# Nanobody design against a pyridoxamine 5'-phosphate oxidase family protein

Target, a pyridoxamine 5'-phosphate oxidase family protein from Streptosporangiaceae: MMELSDLEGLRLVSVTAALFTHRSDAPELLHVWLRLETTTVVVRDTADWALRITPDEPEESYAMEELGSRVDIVPAPAEVPFVRHVGERLVRVTKGFDAEDPARWVEAEFVFETGRVIAEAFGGDLRLSRGPG

Starting nanobody, numbered sequentially: EVQLVESGGGLVQTGGSLRLSCTASGSISRFAFIGWYRQVPGTQYELVAGISSNGGINYEDSVKGRFTISRDNAKNTLYLQMNSLKPEDTGMYYCAGFDKYLQSPSWGQGTQVTVSS

In silico complex, binder last:
């Protein structure tokens, strides 16, 4: 069973994104895979509004013709905060829990050599942002 | 599996109004896109109106200004307010969306809308 501390010290090799598109609308980020030196993990939210980070490999793109929608599995766009840290070692990963439900894991802070990325499960979305400092 | 259940269809005269509801058995926020589709049997589904999770709203050209889509995340319900109804709006209306956690489409059973002259 993987612990988040097992990722510490590993270099981030690449970032892959799952992007949802309906017709010609702007794509929406669903989740990302972080490929580290010895393992790949998916960073995603769950139906229970929690964060999940588990070993997983990117899948293939697919389309849903009757809805007019598709999911593209592509190298993560530069706007995804993890991308600027490709090539850096992950120094530390810490969990954050919901203030009103302390058993619910809702946040992870990824500390890289040159900065931080915050992943949050919030209101049915995965949010990724640059951390302070 | 999250189920979508439509209600509010019926028979109405030209110029009348109806409000359709689509209640999800789970969180409606799980849909990256959810909307109303309509079909006359033997034809392709036509998107009538839809909402993406980022709030973008799409309407089919023939319903713009007459129909309004909305959702209430607290009630897990999607609505379609249909005003100034015309006979050509007649059809089976389905609530459908992409469930991003199951990574699959979900479709309701449909509700019939019939607009008489």
């Amino acid at each position: 069973m993987m612990e988040l501390s097992d990722l510490e010290g590993l270099r981030l090799v690449s970032v892959t994104a799952a992007l949802f598109t309906h017709r010609s609308d702007a794509p929406e980020l669903l989740h990302v895979w972080l490929r580290l030196e010895t393992t790949t993990v998916v960073v995603r939210d769950t139906a229970d509004w929690a964060l999940r980070i588990t070993p997983d490999e990117p899948e293939e793109s697919y389309a849903m013709e009757e809805l007019g929608s598709r999911v593209d599995i592509v190298p993560a766009p530069a706007e995804v905060p993890f991308v600027r840290h490709v090539g850096e070692r992950l120094v530390r990963v810490t969990k954050g829990f919901d203030a009103e439900d302390p058993a619910r894991w809702v946040e992870a802070e990824f500390v890289f050599e040159t900065g931080r990325v915050i992943a949050e499960a919030f209101g049915g979305d995965l949010r990724l942002s640059r951390g302070p400092g | 599996e999250v189920q979508l259940v439509e209600s509010g269809g019926g028979l109405v005269q030209t110029g009348g109004s109806l409000r359709l509801s689509c209640t999800a058995s789970g969180s409606i926020s799980r849909f990256a896109f959810i909307g109303w589709y309509r079909q006359v049997p033997g034809t392709q589904y036509e998107l009538v109106a839809g909402i993406s999770s980022n709030g973008g709203i799409n309407y089919e050209d023939s319903v713009k200004g007459r129909f309004t889509i909305s959702r209430d995340n607290a009630k897990n319900t999607l609505y379609l307010q249909m005003n100034s109804l015309k006979p050509e709006d007649t059809g089976m209306y389905y609530c459908a969306g992409f469930d991003k956690y199951l990574q699959s489409p979900s479709w309701g059973q449909g509700t019939q809308v019939t607009v008489s002259s």

All structures and outcomes were computed predictions, not measurements.

## CDR3 and CDR1 around the target's strands

Trial 1 changed the binder's CDR3 tyrosine 101 to serine, which was predicted to be harmless but no improvement, and was not kept. Tyrosine had packed against target Asp45, Thr46 and Ala47 and hydrogen-bonded to Asp45 and the Gly124 backbone. Serine retained the Asp45 bond and Ala47 contact, adding backbone hydrogen bonds with Arg44 and Thr46 that may have offset the lost ring.

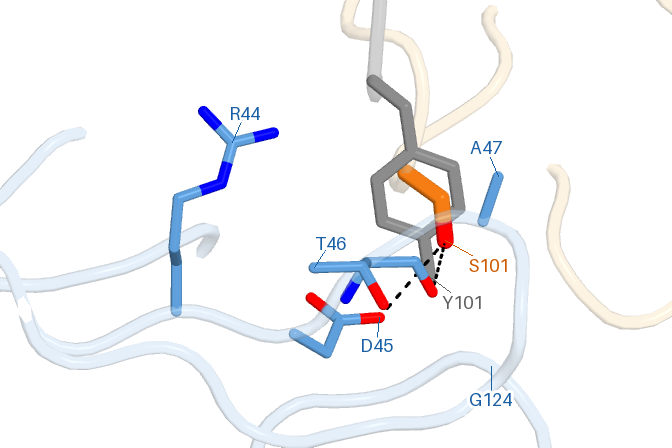
Tyrosine 101 (gray) to serine (orange), with target Arg44 to Ala47 and Gly124 (blue). Each close-up shows one of several predicted models, with close polar atoms joined by dashes; only those that persist from model to model count as bonds in the text.

In trial 2, CDR3 phenylalanine 98 to tyrosine ranked better and entered the parent sequence. The ring still lay against target Phe20, Met64 and Val71 and now reached Leu30. With no new hydrogen bond, a closer fit to this hydrophobic patch was a plausible cause.

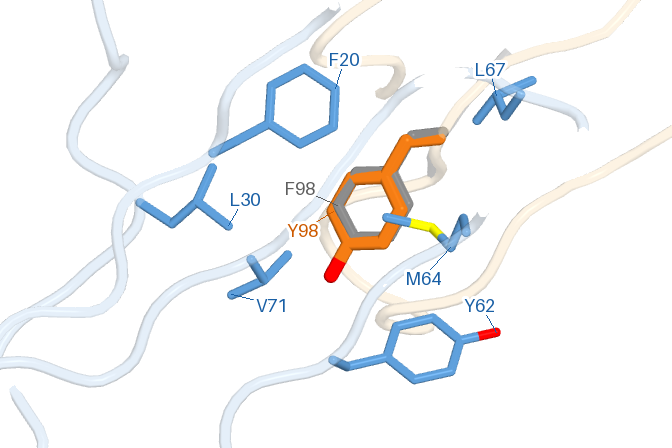
Phenylalanine 98 to tyrosine, with target Phe20, Leu30, Met64 and Val71.

Trial 3 combined serine 29 to aspartate and alanine 32 to leucine in CDR1 with glycine 97 to serine in CDR3, and came out far behind. Binder Ala32 had rested on target Phe20, while Ser29 and Gly97 had grazed target Trp49 and Leu67, respectively. The variant could not be placed reliably, and no single substitution could be blamed.

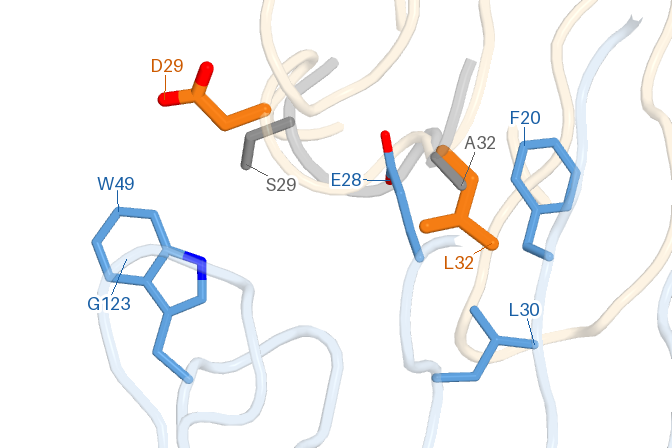
Alanine 32 to leucine and serine 29 to aspartate, with target Phe20, Glu28 and Trp49.

Trial 4, tyrosine 98 to methionine, was predicted to destabilize the complex severely. No dependable binding mode remained. Methionine is hydrophobic but flexible, so the patch around target Phe20 and Met64 probably needed a broad, rigid ring.

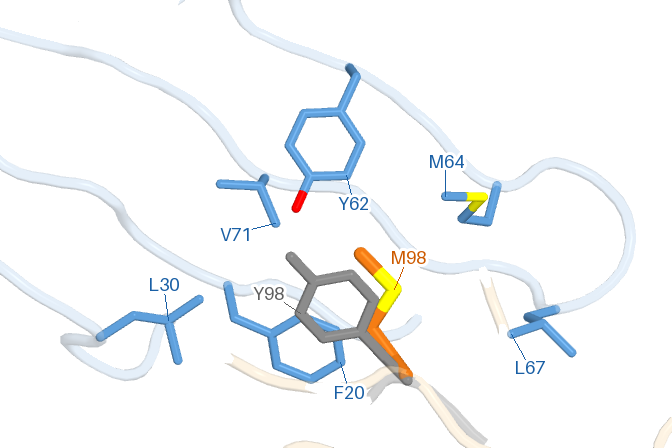
Tyrosine 98 to methionine, with target Phe20, Leu30, Met64 and Val71.

Changing CDR3 proline 105 to isoleucine in trial 5 ranked far worse. Isoleucine kept proline's contact with target Met64 and added Leu67, but the binder's framework residues Tyr45 and Trp107 lost their packing on target Glu66 and Leu67, respectively. Proline may have shaped the loop so that the framework could meet this helix.

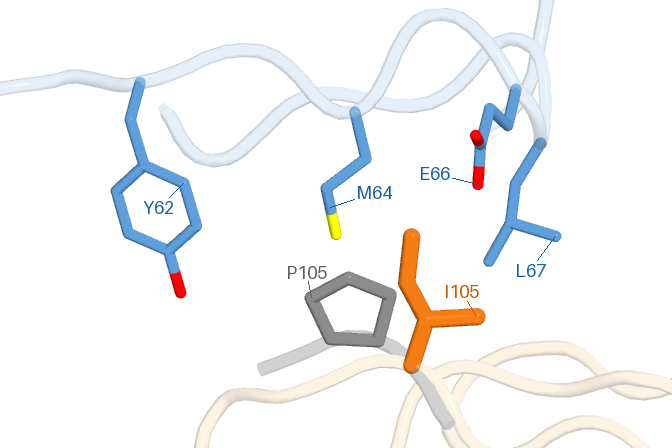
Proline 105 to isoleucine, with target Met64, Glu66 and Leu67.

## The middle of CDR3 and the CDR1 edge

Trial 6 made three substitutions: tyrosine 98 to phenylalanine, tyrosine 101 to phenylalanine and glutamine 103 to methionine. The variant came out ahead and became the parent sequence. Binder Phe98 held the same hydrophobic patch, while Phe101 kept its packing and exchanged hydrogen bonds to target Asp45 and Gly124 for a backbone bond to Arg44.

Binder Gln103 had only brushed the target, whereas Met103 packed against target Leu30, His31 and Val71 and made a backbone hydrogen bond to Tyr62. Binder Lys100 gained a salt bridge to target Glu28 and a backbone bond to Arg44. The wider nonpolar contact may have helped, but this trial could not apportion credit.

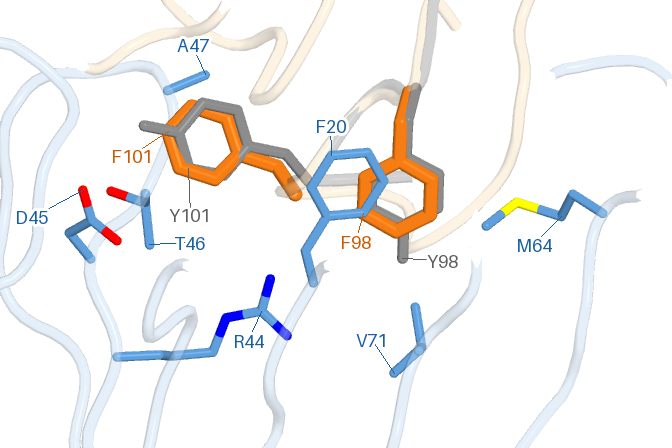
Tyrosine 98 to phenylalanine and tyrosine 101 to phenylalanine, with target Phe20, Arg44 to Ala47, Met64 and Val71.

Trial 7, phenylalanine 101 to arginine, was predicted to be harmful. Arginine hydrogen-bonded to the backbone of target Thr46 and Ala47 and touched Gly124, but no longer packed against Asp45 or Thr46. Both backbone bonds to target Arg44 also disappeared, and the new contacts apparently did not compensate.

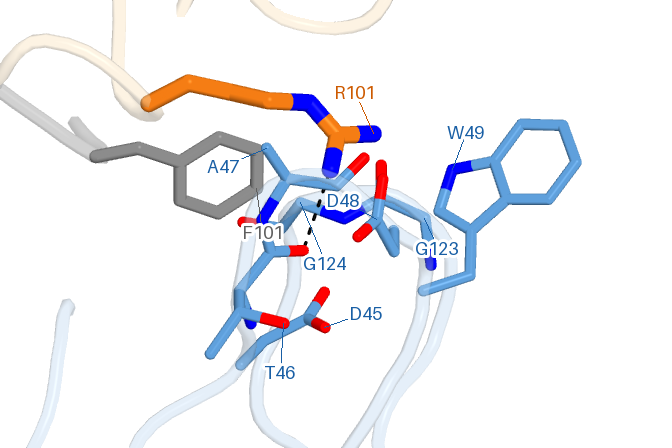
Phenylalanine 101 to arginine, with target Asp45, Thr46, Ala47 and Gly124.

In trial 8, serine 29 to asparagine left the ranking about level and was not adopted. Both residues skimmed target Gly123 and Gly124, and only a faint contact with Trp49 was lost, suggesting that this CDR1 position was peripheral.

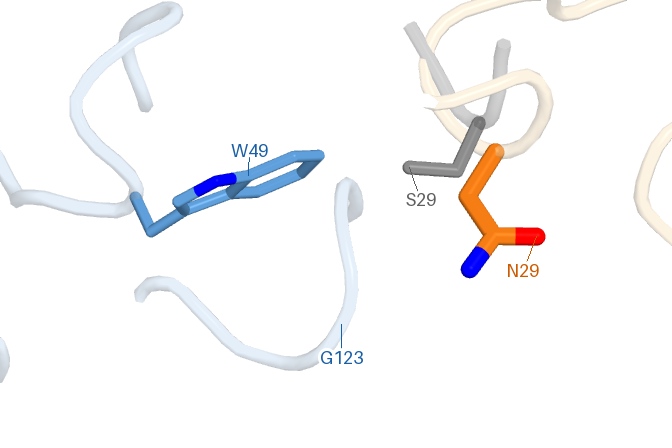
Serine 29 to asparagine, with target Trp49 and Gly123.

Methionine 103 to arginine, in trial 9, fell far behind in the prediction. Arginine formed a salt bridge with target Glu59 and a hydrogen bond to His31, but gave up packing on Leu30 and Val71 and approached the positively charged Arg44. Repulsion and lost hydrophobic contact likely outweighed the new bonds.

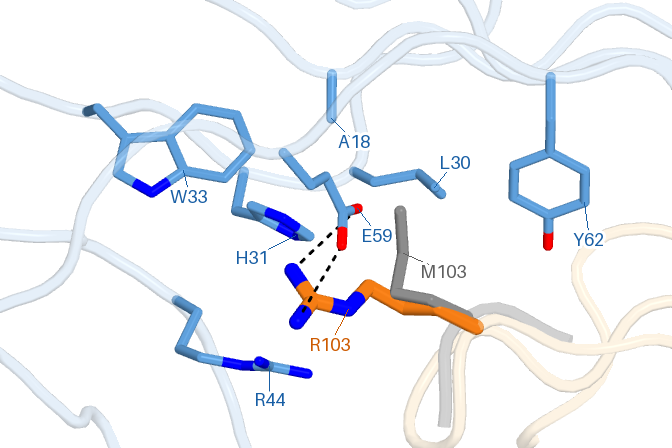
Methionine 103 to arginine, with target Leu30, His31, Arg44 and Glu59.

## The surface around target Phe20 and Leu67

Trial 10 changed glycine 97 to tryptophan at the base of CDR3 and ranked far worse. Glycine had been just within reach of target Leu67, and tryptophan yielded no credible complex. There may have been no room for so large a side chain.

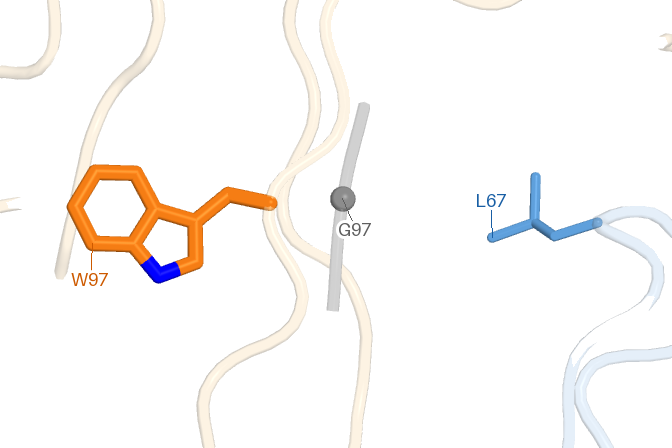
Glycine 97 to tryptophan, with target Leu67.

In trial 11, CDR1 phenylalanine 33 to arginine was predicted to destabilize the complex. Arginine still lay against target Phe20 and His22 and added a hydrogen bond to His22. However, binder Asn58 lost its bond to target Asp25 and binder Met103 left target Val71, so the ring may have helped seat the wider interface.

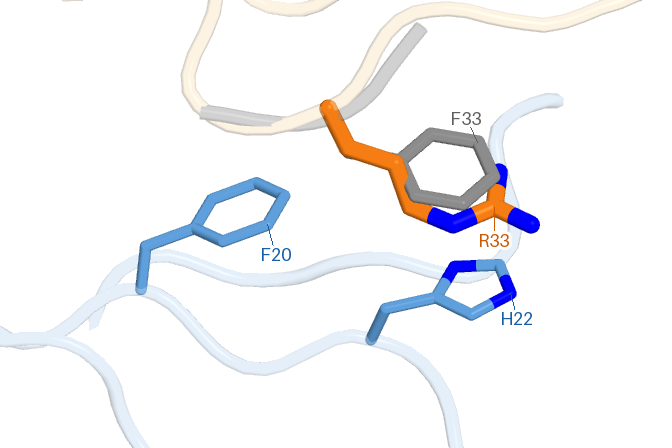
Phenylalanine 33 to arginine, with target Phe20 and His22.

Trial 12 repeated phenylalanine 98 to tyrosine, which this time came out behind. Tyrosine kept the ring's contacts and hydrogen-bonded to target Tyr62, but binder Met103 lost its packing on target Leu30 and Val71. The hydroxyl that helped when position 103 was glutamine seemingly interfered with methionine.

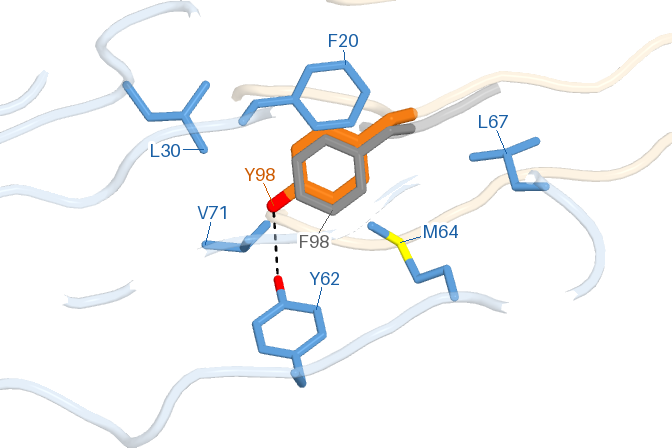
Phenylalanine 98 to tyrosine, with target Leu30, Tyr62 and Val71.

Trial 13, glycine 97 to arginine, was predicted to be very harmful. As with tryptophan, the binder had no trustworthy placement. Glycine's slight contact with target Leu67 probably mattered less than its small size or backbone freedom.

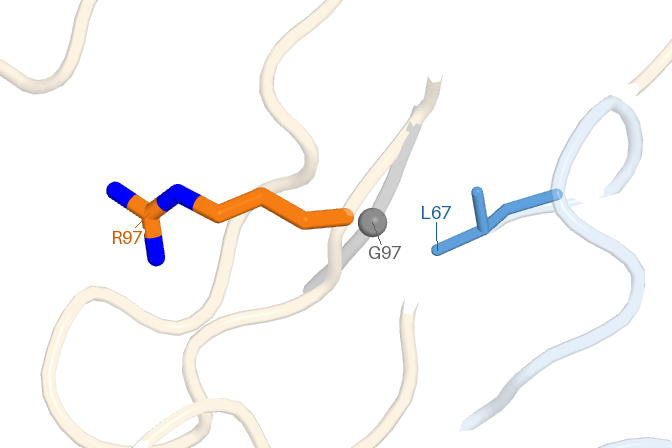
Glycine 97 to arginine, laid onto the parent sequence's pose, with target Leu67.

## Target Arg44 to Ala47 and the Glu28 side

In trial 14, phenylalanine 101 to glycine ranked far worse. Its backbone bond to target Arg44 survived, but packing on Asp45, Thr46 and Ala47 vanished, and binder Met103 lost target Val71. Unlike the serine tolerated in the starting design, glycine had no side chain to hold target Asp45, which may explain the difference.

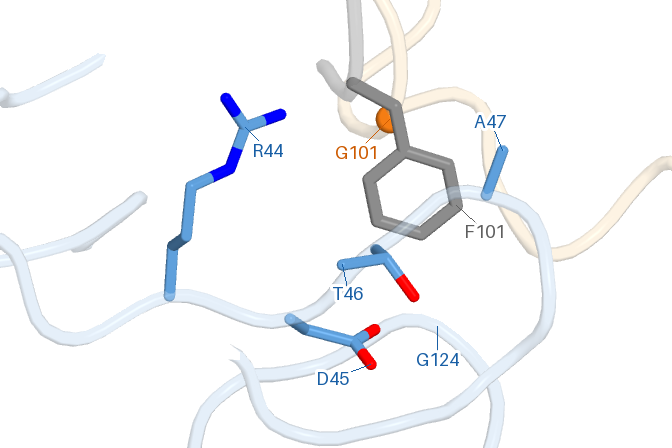
Phenylalanine 101 to glycine, with target Arg44 to Ala47.

Trial 15 changed phenylalanine 101 to proline and came out behind. Proline kept contact with target Thr46 and Ala47, perhaps limiting the damage. It lost Asp45 and also the backbone bond to Arg44, consistent with its lack of an amide hydrogen.

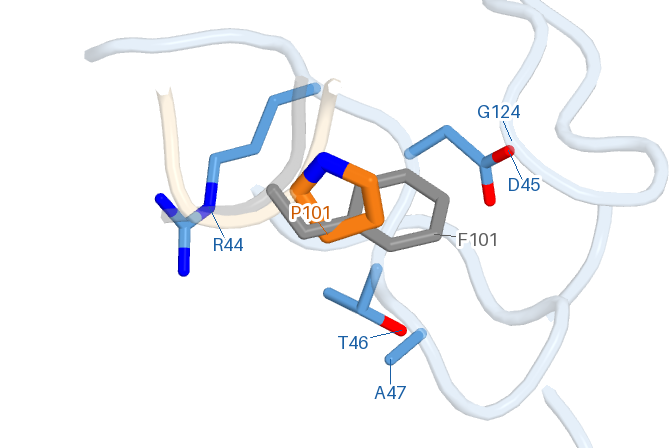
Phenylalanine 101 to proline, with target Arg44 to Ala47.

CDR1 alanine 32 to serine, in trial 16, was predicted to be helpful and joined the parent sequence. Serine stayed against target Phe20 and added a hydrogen bond to Glu28. Pairing a small hydroxyl with that carboxylate apparently outweighed binder Lys100's lost contacts with target Leu30 and Arg44.

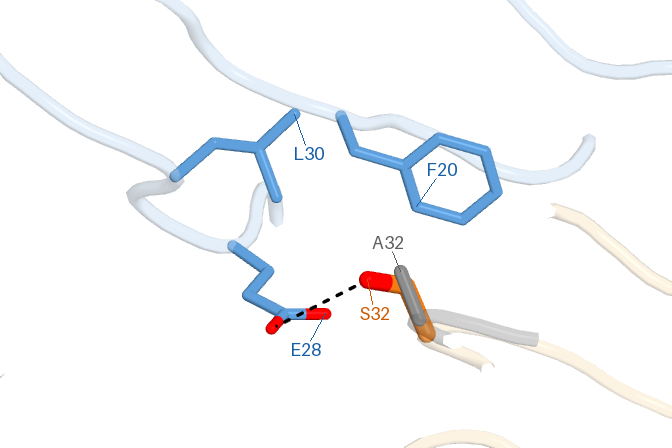
Alanine 32 to serine, with target Phe20, Glu28 and Leu30.

Trial 17 combined serine 32 to asparagine, CDR2 serine 53 to phenylalanine and phenylalanine 101 to asparagine, and ranked far worse. Both serines had hydrogen-bonded to target Glu28, and the ring had covered target Asp45 to Ala47. No reliable structure emerged, and any of the three substitutions could have been responsible.

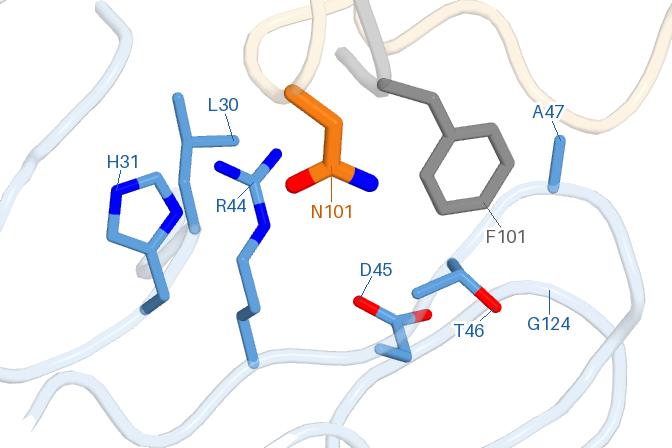
Phenylalanine 101 to asparagine, laid onto the parent sequence's pose, with target Arg44 to Ala47.

## The whole interface

The best design came from trial 16 and ranked far better than the start. It carried alanine 32 to serine, tyrosine 101 to phenylalanine and glutamine 103 to methionine.

Final sequence: EVQLVESGGGLVQTGGSLRLSCTASGSISRFSFIGWYRQVPGTQYELVAGISSNGGINYEDSVKGRFTISRDNAKNTLYLQMNSLKPEDTGMYYCAGFDKFLMSPSWGQGTQVTVSS

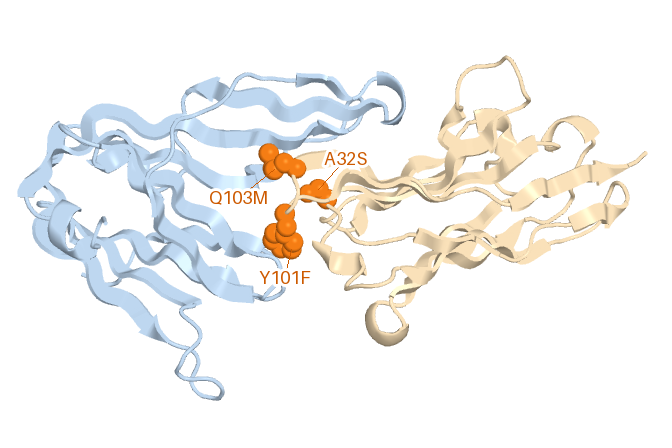
The final complex, with the target pale blue, the binder pale orange and side chains that differ from the start as orange spheres.

The predictions favored a hydrophobic center over target Phe20, Leu30, Met64 and Val71. The binder supplied it with aromatic rings at 33 and 98, methionine at 103 and proline at 105, and phenylalanine was preferred at 98 once Met103 was present. Position 101 fared best with a side chain that engaged target Asp45, through ring packing or a hydrogen bond.

Around that center, the favored design offered target Glu28 small hydroxyls at binder positions 32 and 53. Binder Lys100 paired with target Glu28 and Asp125, and framework Tyr37, Tyr45 and Trp107 met the target's helix, though those four binder positions were never varied. The predictions disfavored bulk at 97, methionine at 98, isoleucine at 105, glycine or proline at 101, and arginine at 33, 101 or 103, even where it added polar bonds.